Side-chain requirements of a helical minibinder against ribosomal protein bL9

A surface that mixes aliphatic side chains, small polar groups and exposed arginines asks a binder to bury hydrocarbon while leaving charges and hydrogen-bonding groups paired or in water. Such a site lies on the target, large ribosomal subunit protein bL9 from Actinomycetes. The binder has 79 residues, arranged as two helices joined by a loop.

Target sequence: MKVILTHEVSNLGAPGDVVEVKPGYARNFLFRRGLATQWTKGAQKQVDALAAGRQARAVKSLEEAQSVKGNLEAKTYSVSAHASDSGRLFGAVTSKEIAEAVAADGGLQIDRRTVEIPDPIKSTGPATALVRLHPEVQATVQLEVVAG

Starting binder sequence: GSEAEENRRQARWLEEQAAKHKYNMEKYRRLAKEAYERYLDEGATPARWDEFAYYYRAKERYEWYYELTALFARLLREQ

This is the structural model for those sequences.
């Protein structure tokens, strides 16, 4: 018996998958628990329409995030900071300063709260920050910290 | 009973499962929103992002479960 899964089933498949199973397994386990329904050509067409709509939204969101990533990663942004003669900064570079540097050098505006600084930036020279744009997309922002 | 009665029983069961999936979808949507707000307001860290991403993916999973079970309930009731 062919069935369409409506749920993840261990060792059988993912939601939307078509699988061949014994009729007793379908009736006594899969259907009773709402994990699958019987395959028909009409059901397959409707599932394909749902999947296409879901895919189209996911692709659009992902493409938008990847475009922003490409723009952010195309440049190295200059951040001016007060430093000693050794290049040690008076205070660590903030997410606000990074967002302002990005805005100044191309007009791309990012929310400073989305700027992640895994390793504190306390010296002049090259540094990086992360901007999370999508659960599957992050931008590595290249910085050059200069004494100002 | 008849095939039509069996289809109505199965449709009712699928509607009950769809309601559970919708509840979980809405629960994880709320948890994702709260986790994202913490990521923005309490500091952008990898750990807080990972918590948000976990809830976001769970919400996406239950949304798909809901859409499929709701569709099949409708198809059974139309037979």
């Amino acid at each position: 018996m062919k069935v369409i899964l409506t749920h993840e089933v261990s060792n059988l498949g993912a939601p939307g998958d078509v699988v061949e199973v014994k009729p007793g397994y379908a009736r006594n386990f899969l259907f009773r628990r709402g994990l699958a329904t019987q395959w028909t050509k009409g059901a397959q067409k409707q599932v394909d329409a749902l999947a296409a709509g879901r895919q189209a939204r996911a692709v659009k969101s992902l493409e938008e995030a990847q475009s922003v990533k490409g723009n952010l990663e195309a440049k190295t942004y200059s951040v001016s900071a007060h430093a000693s003669d050794s290049g040690r900064l008076f205070g660590a570079v903030t997410s606000k300063e990074i967002a302002e540097a990005v805005a100044a050098d191309g007009g791309l505006q990012i929310d400073r709260r989305t700027v992640e600084i895994p390793d504190p930036i306390k010296s002049t020279g090259p540094a990086t920050a992360l901007v999370r744009l999508h659960p599957e997309v992050q931008a590595t922002v290249q910085l050059e910290v200069v004494a100002g | 009973g008849s095939e039509a009665e069996e289809n109505r029983r199965q449709a009712r069961w699928l509607e009950e499962q769809a309601a559970k999936h919708k509840y979980n979808m809405e629960k994880y949507r709320r948890l994702a929103k709260e986790a994202y707000e913490r990521y923005l307001d309490e500091g952008a860290t990898p750990a807080r992002w990972d918590e948000f991403a976990y809830y976001y993916r769970a919400k996406e999973r239950y949304e798909w479960y809901y859409e499929l079970t709701a569709l099949f309930a409708r198809l059974l009731r139309e037979q």

All structures and effects on binding are computed, not measured, and reflect a structure predictor's assessment of the interface. Each variant is made from and compared with the working design, the best so far, and its mutations are carried forward only where stated. Mutations always refer to the binder.

T45S, in the loop, raises computed binding. Threonine only grazes target E116, and serine has no lasting target contact, so the benefit is probably indirect. The region resettles: binder A44 forms a main-chain hydrogen bond with target R113, and binder Y39 and A44 meet target T114. In exchange, binder Y39 and P46 lose contacts with target E116, and binder D41 loses its salt bridge to target R113. S45 enters the working design.

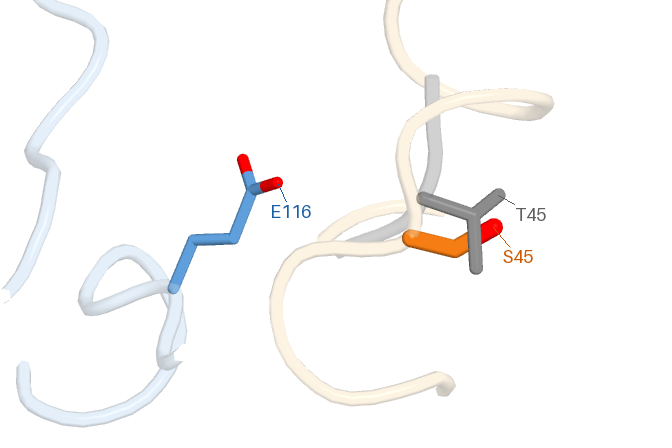
T45S beside target E116, with the old side chain gray, the new one orange and target residues blue. Here and below, any dashes link polar atoms that lie close in one sampled model; only those that persist from model to model count as bonds in the text.

Q10D, in the first helix, leaves computed binding about the same. Glutamine brushes target F31, A36 and T37, while the shorter aspartate holds no steady contact. Those marginal contacts appear to contribute little.

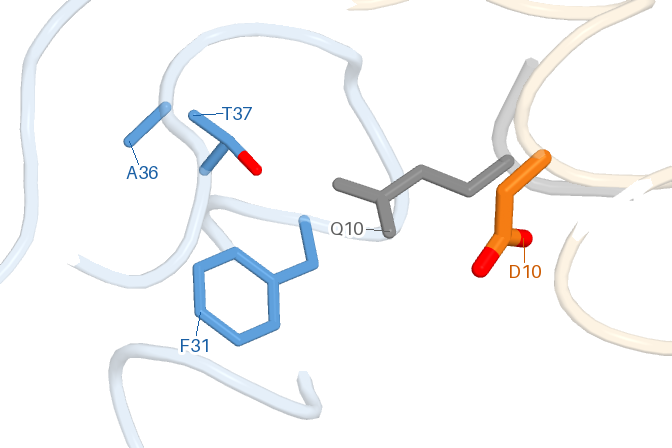
Q10D with target F31, A36 and T37.

With the loop mutation G43Q, computed binding holds level. Both residues only skim target R113, so the added side chain finds no real partner. Binder F52 loses contact with target P135 at no evident cost.

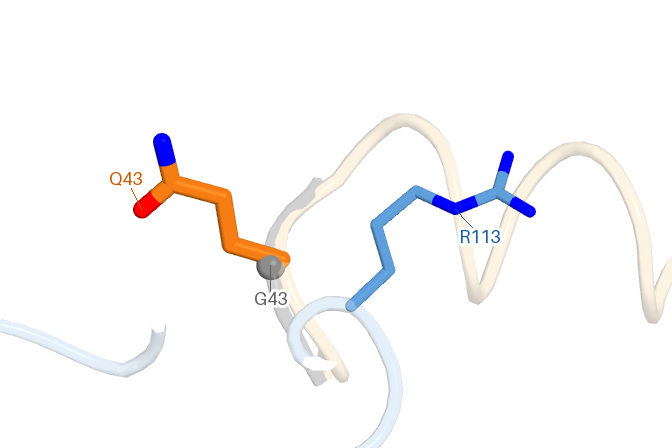
G43Q beside target R113.

E63K+E67Q, in the second helix, makes little difference to computed binding. The glutamates give up salt bridges to target R54 and R57, respectively, and binder E60 also loses its pairing with target R54. The lysine sits near the like charge of target R57, while the glutamine rests against target L50. These ion pairs may be worth little because water competes for them.

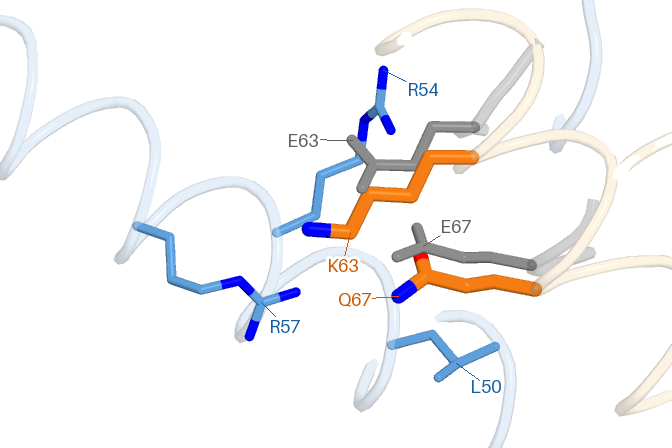
E63K+E67Q with target L50, R54 and R57.

D41Q+R61M, one mutation in each helix, also leaves computed binding steady. Position 41 loses a faint contact with target R113, and position 61 stays at the fringe of target R54. Neither original charge seems important here.

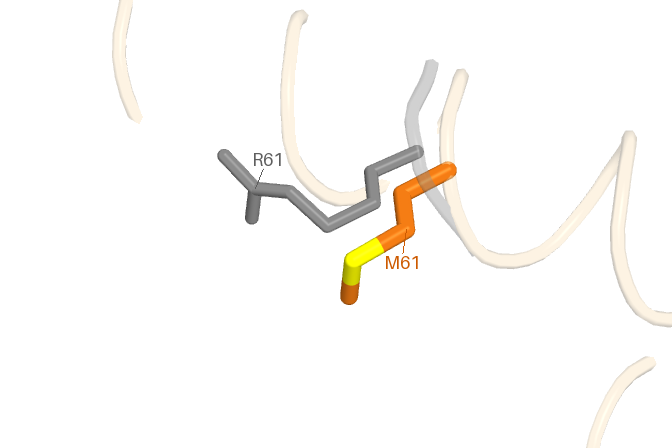
R61M, with no target residue close enough to be drawn.

For L40K+L76F, computed binding is essentially unchanged. Late in the first helix, lysine keeps leucine's contact with target R113, reaches target T114 and forms a salt bridge with target D111. Repulsion from the arginine may offset these gains. Near the binder's C terminus, phenylalanine just reaches target T37, where leucine had no stable contact.

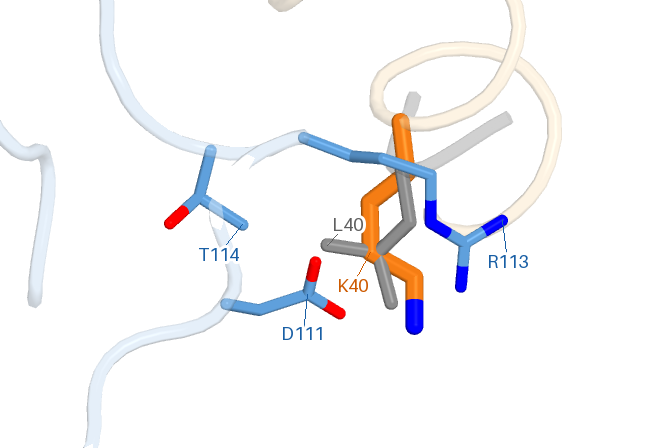
L40K with target D111, R113 and T114.

Y39S+E67Y lowers computed binding. Serine loses the tyrosine's packing against target T114, and binder A44 loses both that same partner and its backbone hydrogen bond to target R113. At position 67, a salt bridge to target R57 gives way to glancing contacts with target L50 and R57. A less supported loop is a plausible cause, but the two mutations cannot be separated.

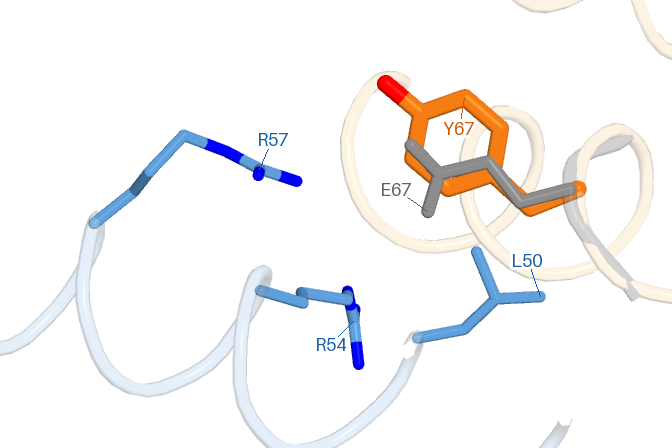
E67Y with target L50, R54 and R57.

Y39E+L40D keeps computed binding about where it was. Glutamate trades the ring's contact with target T114 for salt bridges to target R112 and R113, while aspartate loses leucine's contact with target R113. Binder Y36 now engages target D111 and T114. The backbone hydrogen bond of binder A44 disappears again, which suggests that other contacts along this basic stretch can replace it.

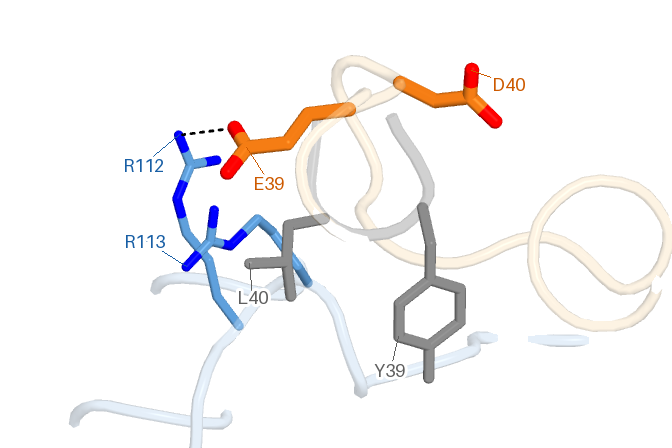
Y39E+L40D with target R112 and R113, the old binder laid onto the new pose.

F72L, late in the second helix, sends computed binding sharply up. Leucine retains the ring's contacts with target I4, T37 and V47 but releases target T6. The first helix gains contacts: binder L14 meets target T6, binder H21 hydrogen-bonds to that threonine's backbone, and binder W13 shifts from target R33 to F31. The smaller side chain probably fills this hydrophobic patch while letting both helices seat better. L72 joins S45 in the working design.

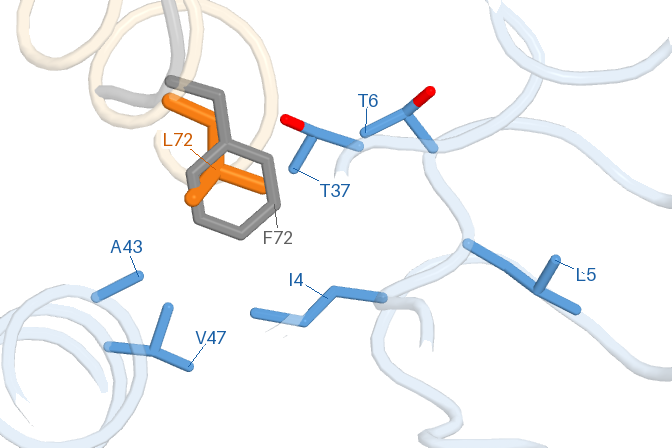
F72L among target I4, L5, T6, T37, A43 and V47.

After Q17E+A44N, computed binding shows no clear change. In the first helix, glutamate keeps glutamine's contacts with target H7 and G34 and adds a hydrogen bond to the histidine. In the loop, asparagine bonds to the backbone of target R113 and V115, replacing alanine's main-chain bond and its contact with target T114. The new hydrogen bonds may only repay the cost of shedding water.

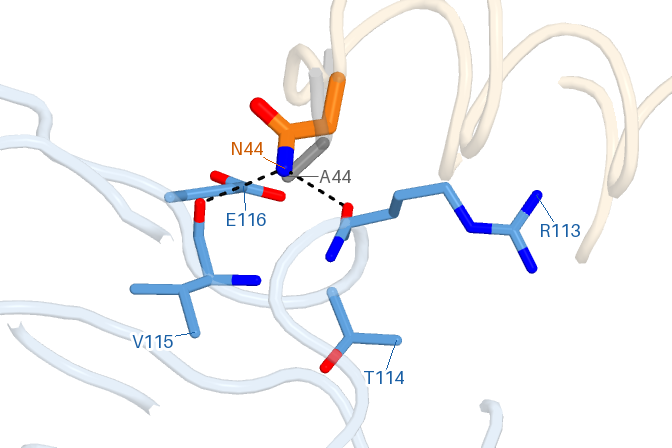
A44N with target R113, T114, V115 and E116.

With Q10M+W64D, computed binding falls steeply. Methionine lies against target F31, as glutamine now does in the working design. Midway along the second helix, tryptophan covers target L50, A51 and R54, whereas aspartate keeps only the arginine, forming a salt bridge. Lost nonpolar burial at position 64 is the likelier cause, although neither mutation is tested alone.

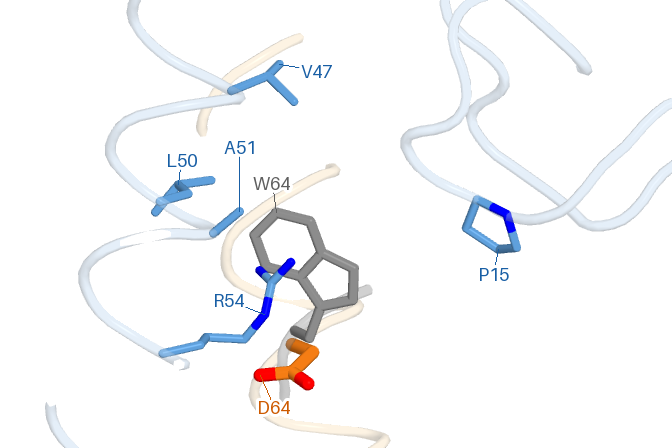
W64D with target P15, V47, L50, A51 and R54.

L68W, one helical turn further on, brings computed binding far down. Leucine fits against target P15 and V47; tryptophan leaves the proline and spreads across target G16, V47 and L50. Meanwhile, binder W13 loses target F31 and R32, and binder L14 loses target G34. The indole seems too bulky here, prying the first helix away.

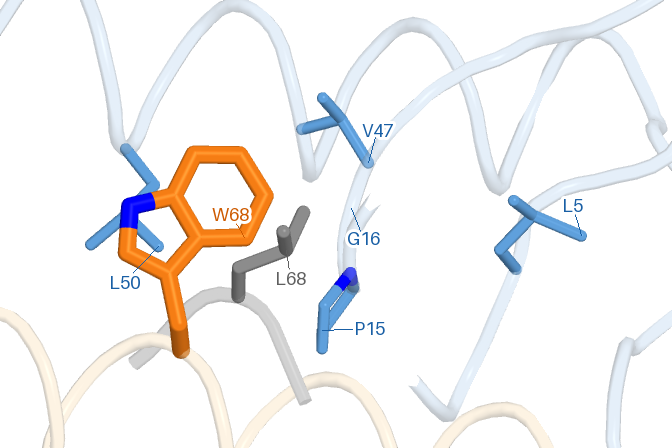
L68W with target L5, P15, G16, V47 and L50.

W13F has no appreciable effect on computed binding. The smaller ring stays against target R32 but no longer reaches target F31. An aromatic face beside the arginine appears sufficient at this point on the first helix.

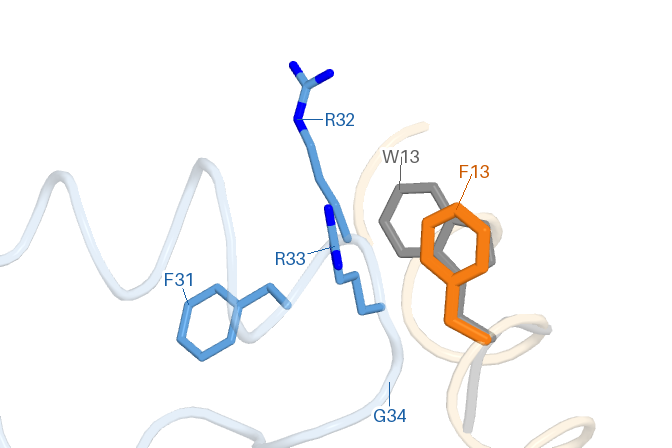
W13F with target F31, R32, R33 and G34.

Under T69R, in the second helix, computed binding goes down. Arginine preserves threonine's contact with target T6 and adds hydrogen bonds to it and to the backbone of target G34. However, binder W13, L14 and H21 lose contacts with target F31, G34 and T6, respectively. The long side chain may crowd the first helix, costing more than its hydrogen bonds return.

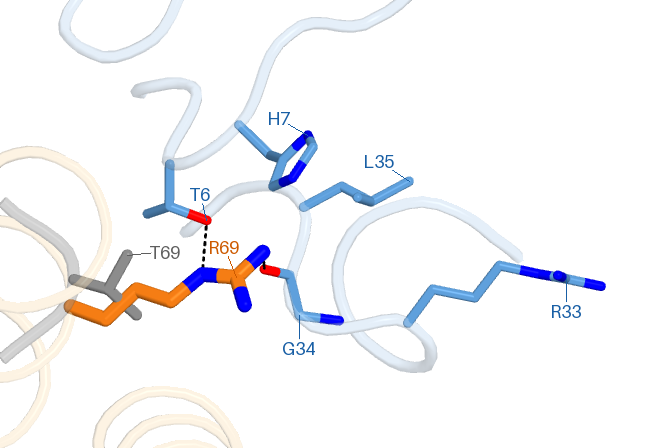
T69R with target T6, H7, R33, G34 and L35.

L14Y+W49E causes a large drop in computed binding. In the working design, the leucine sits against target T6 and G34, and the tryptophan, early in the second helix, lies across target R132, H134 and P135. The variant cannot be placed reliably on the target, so its contacts are unknown. Crowding at position 14 or lost aromatic packing at 49 could each be responsible.

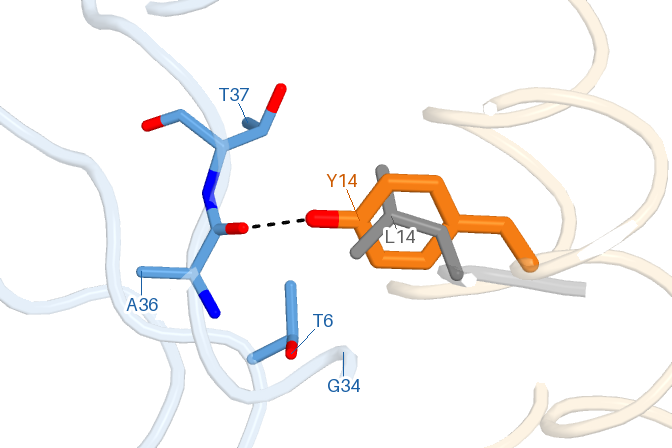
L14Y with target T6, G34, A36 and T37.

H21M+E63F leaves computed binding much as it was. Methionine stays against target H7 but lacks histidine's hydrogen bond to the target T6 backbone. Phenylalanine exchanges a salt bridge with target R54 for light contact with target R54 and R57. Compensation may come from binder Q17 bonding to target H7 and binder E67 pairing with target R57.

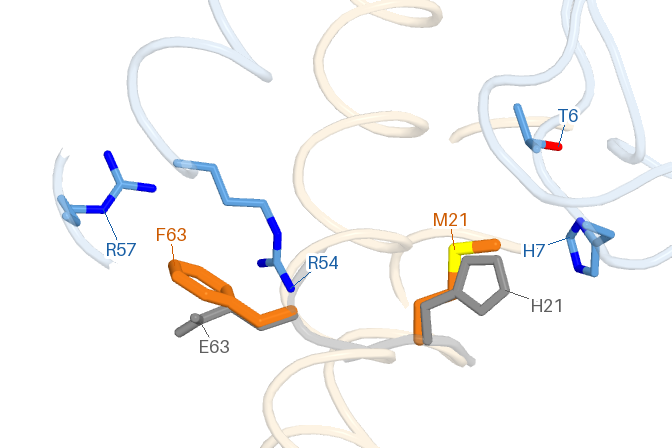
H21M+E63F with target T6, H7, R54 and R57.

With G43W, computed binding again stays level. Glycine scarcely reaches target R113 and V115, whereas tryptophan lies against target R112 and R113, and binder D41 regains its salt bridge to the latter. As with glutamine, extra side-chain surface at this loop position seems to earn nothing.

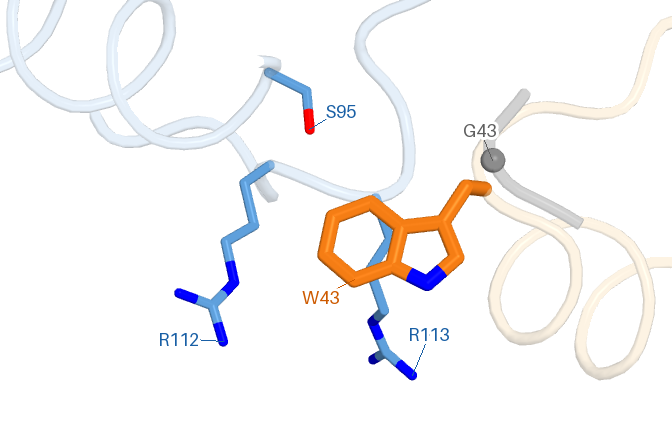
G43W with target S95, R112 and R113.

Y65R+L72F takes computed binding down by a wide margin. At position 65, arginine contacts target H7 where tyrosine contacted target P15. The restored phenylalanine again reaches target T6, while binder Q10 loses target F31 and binder W13 loses target F31 and R32. Given the earlier single mutation at position 72, the reversal could account for the drop, leaving the arginine's effect unknown.

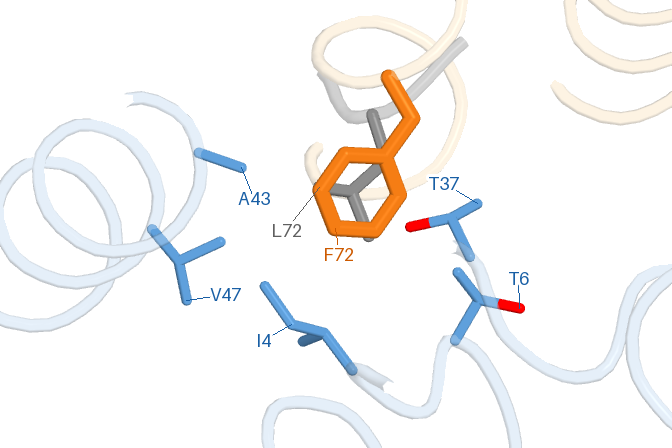
L72F with target I4, T6, T37, A43 and V47.

H21D+Y65I moves computed binding up. Aspartate hydrogen-bonds to target H7, replacing histidine's bond to the target T6 backbone, and isoleucine keeps tyrosine's contact with target P15 while also meeting target H7. Binder Q17 bonds to that histidine too, and binder L68 gains contact with target T6 as binder L14 loses it. Closer enclosure of target H7 by both helices may explain the gain, though neither mutation can be credited alone. Both are carried forward.

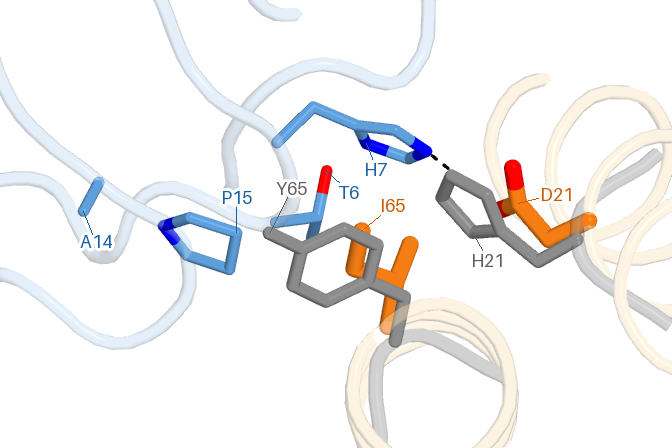
H21D+Y65I with target T6, H7, A14 and P15.

The best design overall carries H21D+T45S+Y65I+F72L. Its computed binding is far above that of the start, and its interface is predicted with confidence.

Final binder sequence: GSEAEENRRQARWLEEQAAKDKYNMEKYRRLAKEAYERYLDEGASPARWDEFAYYYRAKERYEWIYELTALLARLLREQ

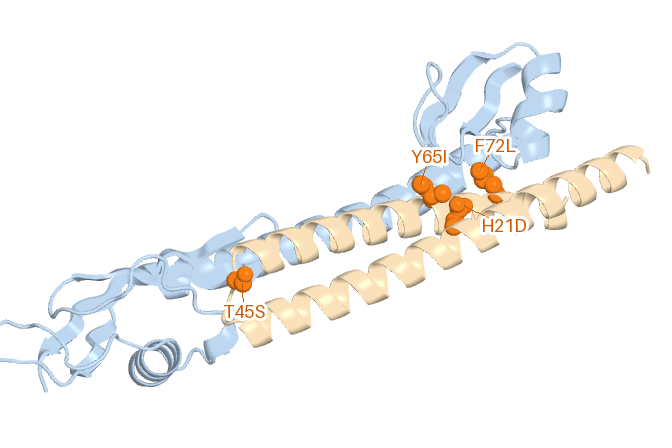
The final complex, with the target pale blue, the binder pale orange and side chains that differ from the start as orange spheres.

The predictions favor a carefully sized nonpolar face on the binder's second helix. Binder W64 covers target L50, A51 and R54, while positions 68 and 72, flanking target V47, prefer leucine to the aromatic residues tried. Position 69 does better with compact threonine than with arginine. Binder L71 and L75 extend this face but are not varied. Around target H7, the favored arrangement combines binder I65 with hydrogen-bonding partners Q17 and D21.

Elsewhere on the binder, position 13 accepts tryptophan or phenylalanine, and the loop prefers serine to threonine at 45. L14 and W49 are best retained, although the evidence for them, as for W64, comes from paired mutations. Peripheral charge changes and extra bulk at 43 bring little. The predictions chiefly argue against replacing broad aromatic contacts with short acids, and against central side chains large enough to disturb the first helix along target F31 to G34.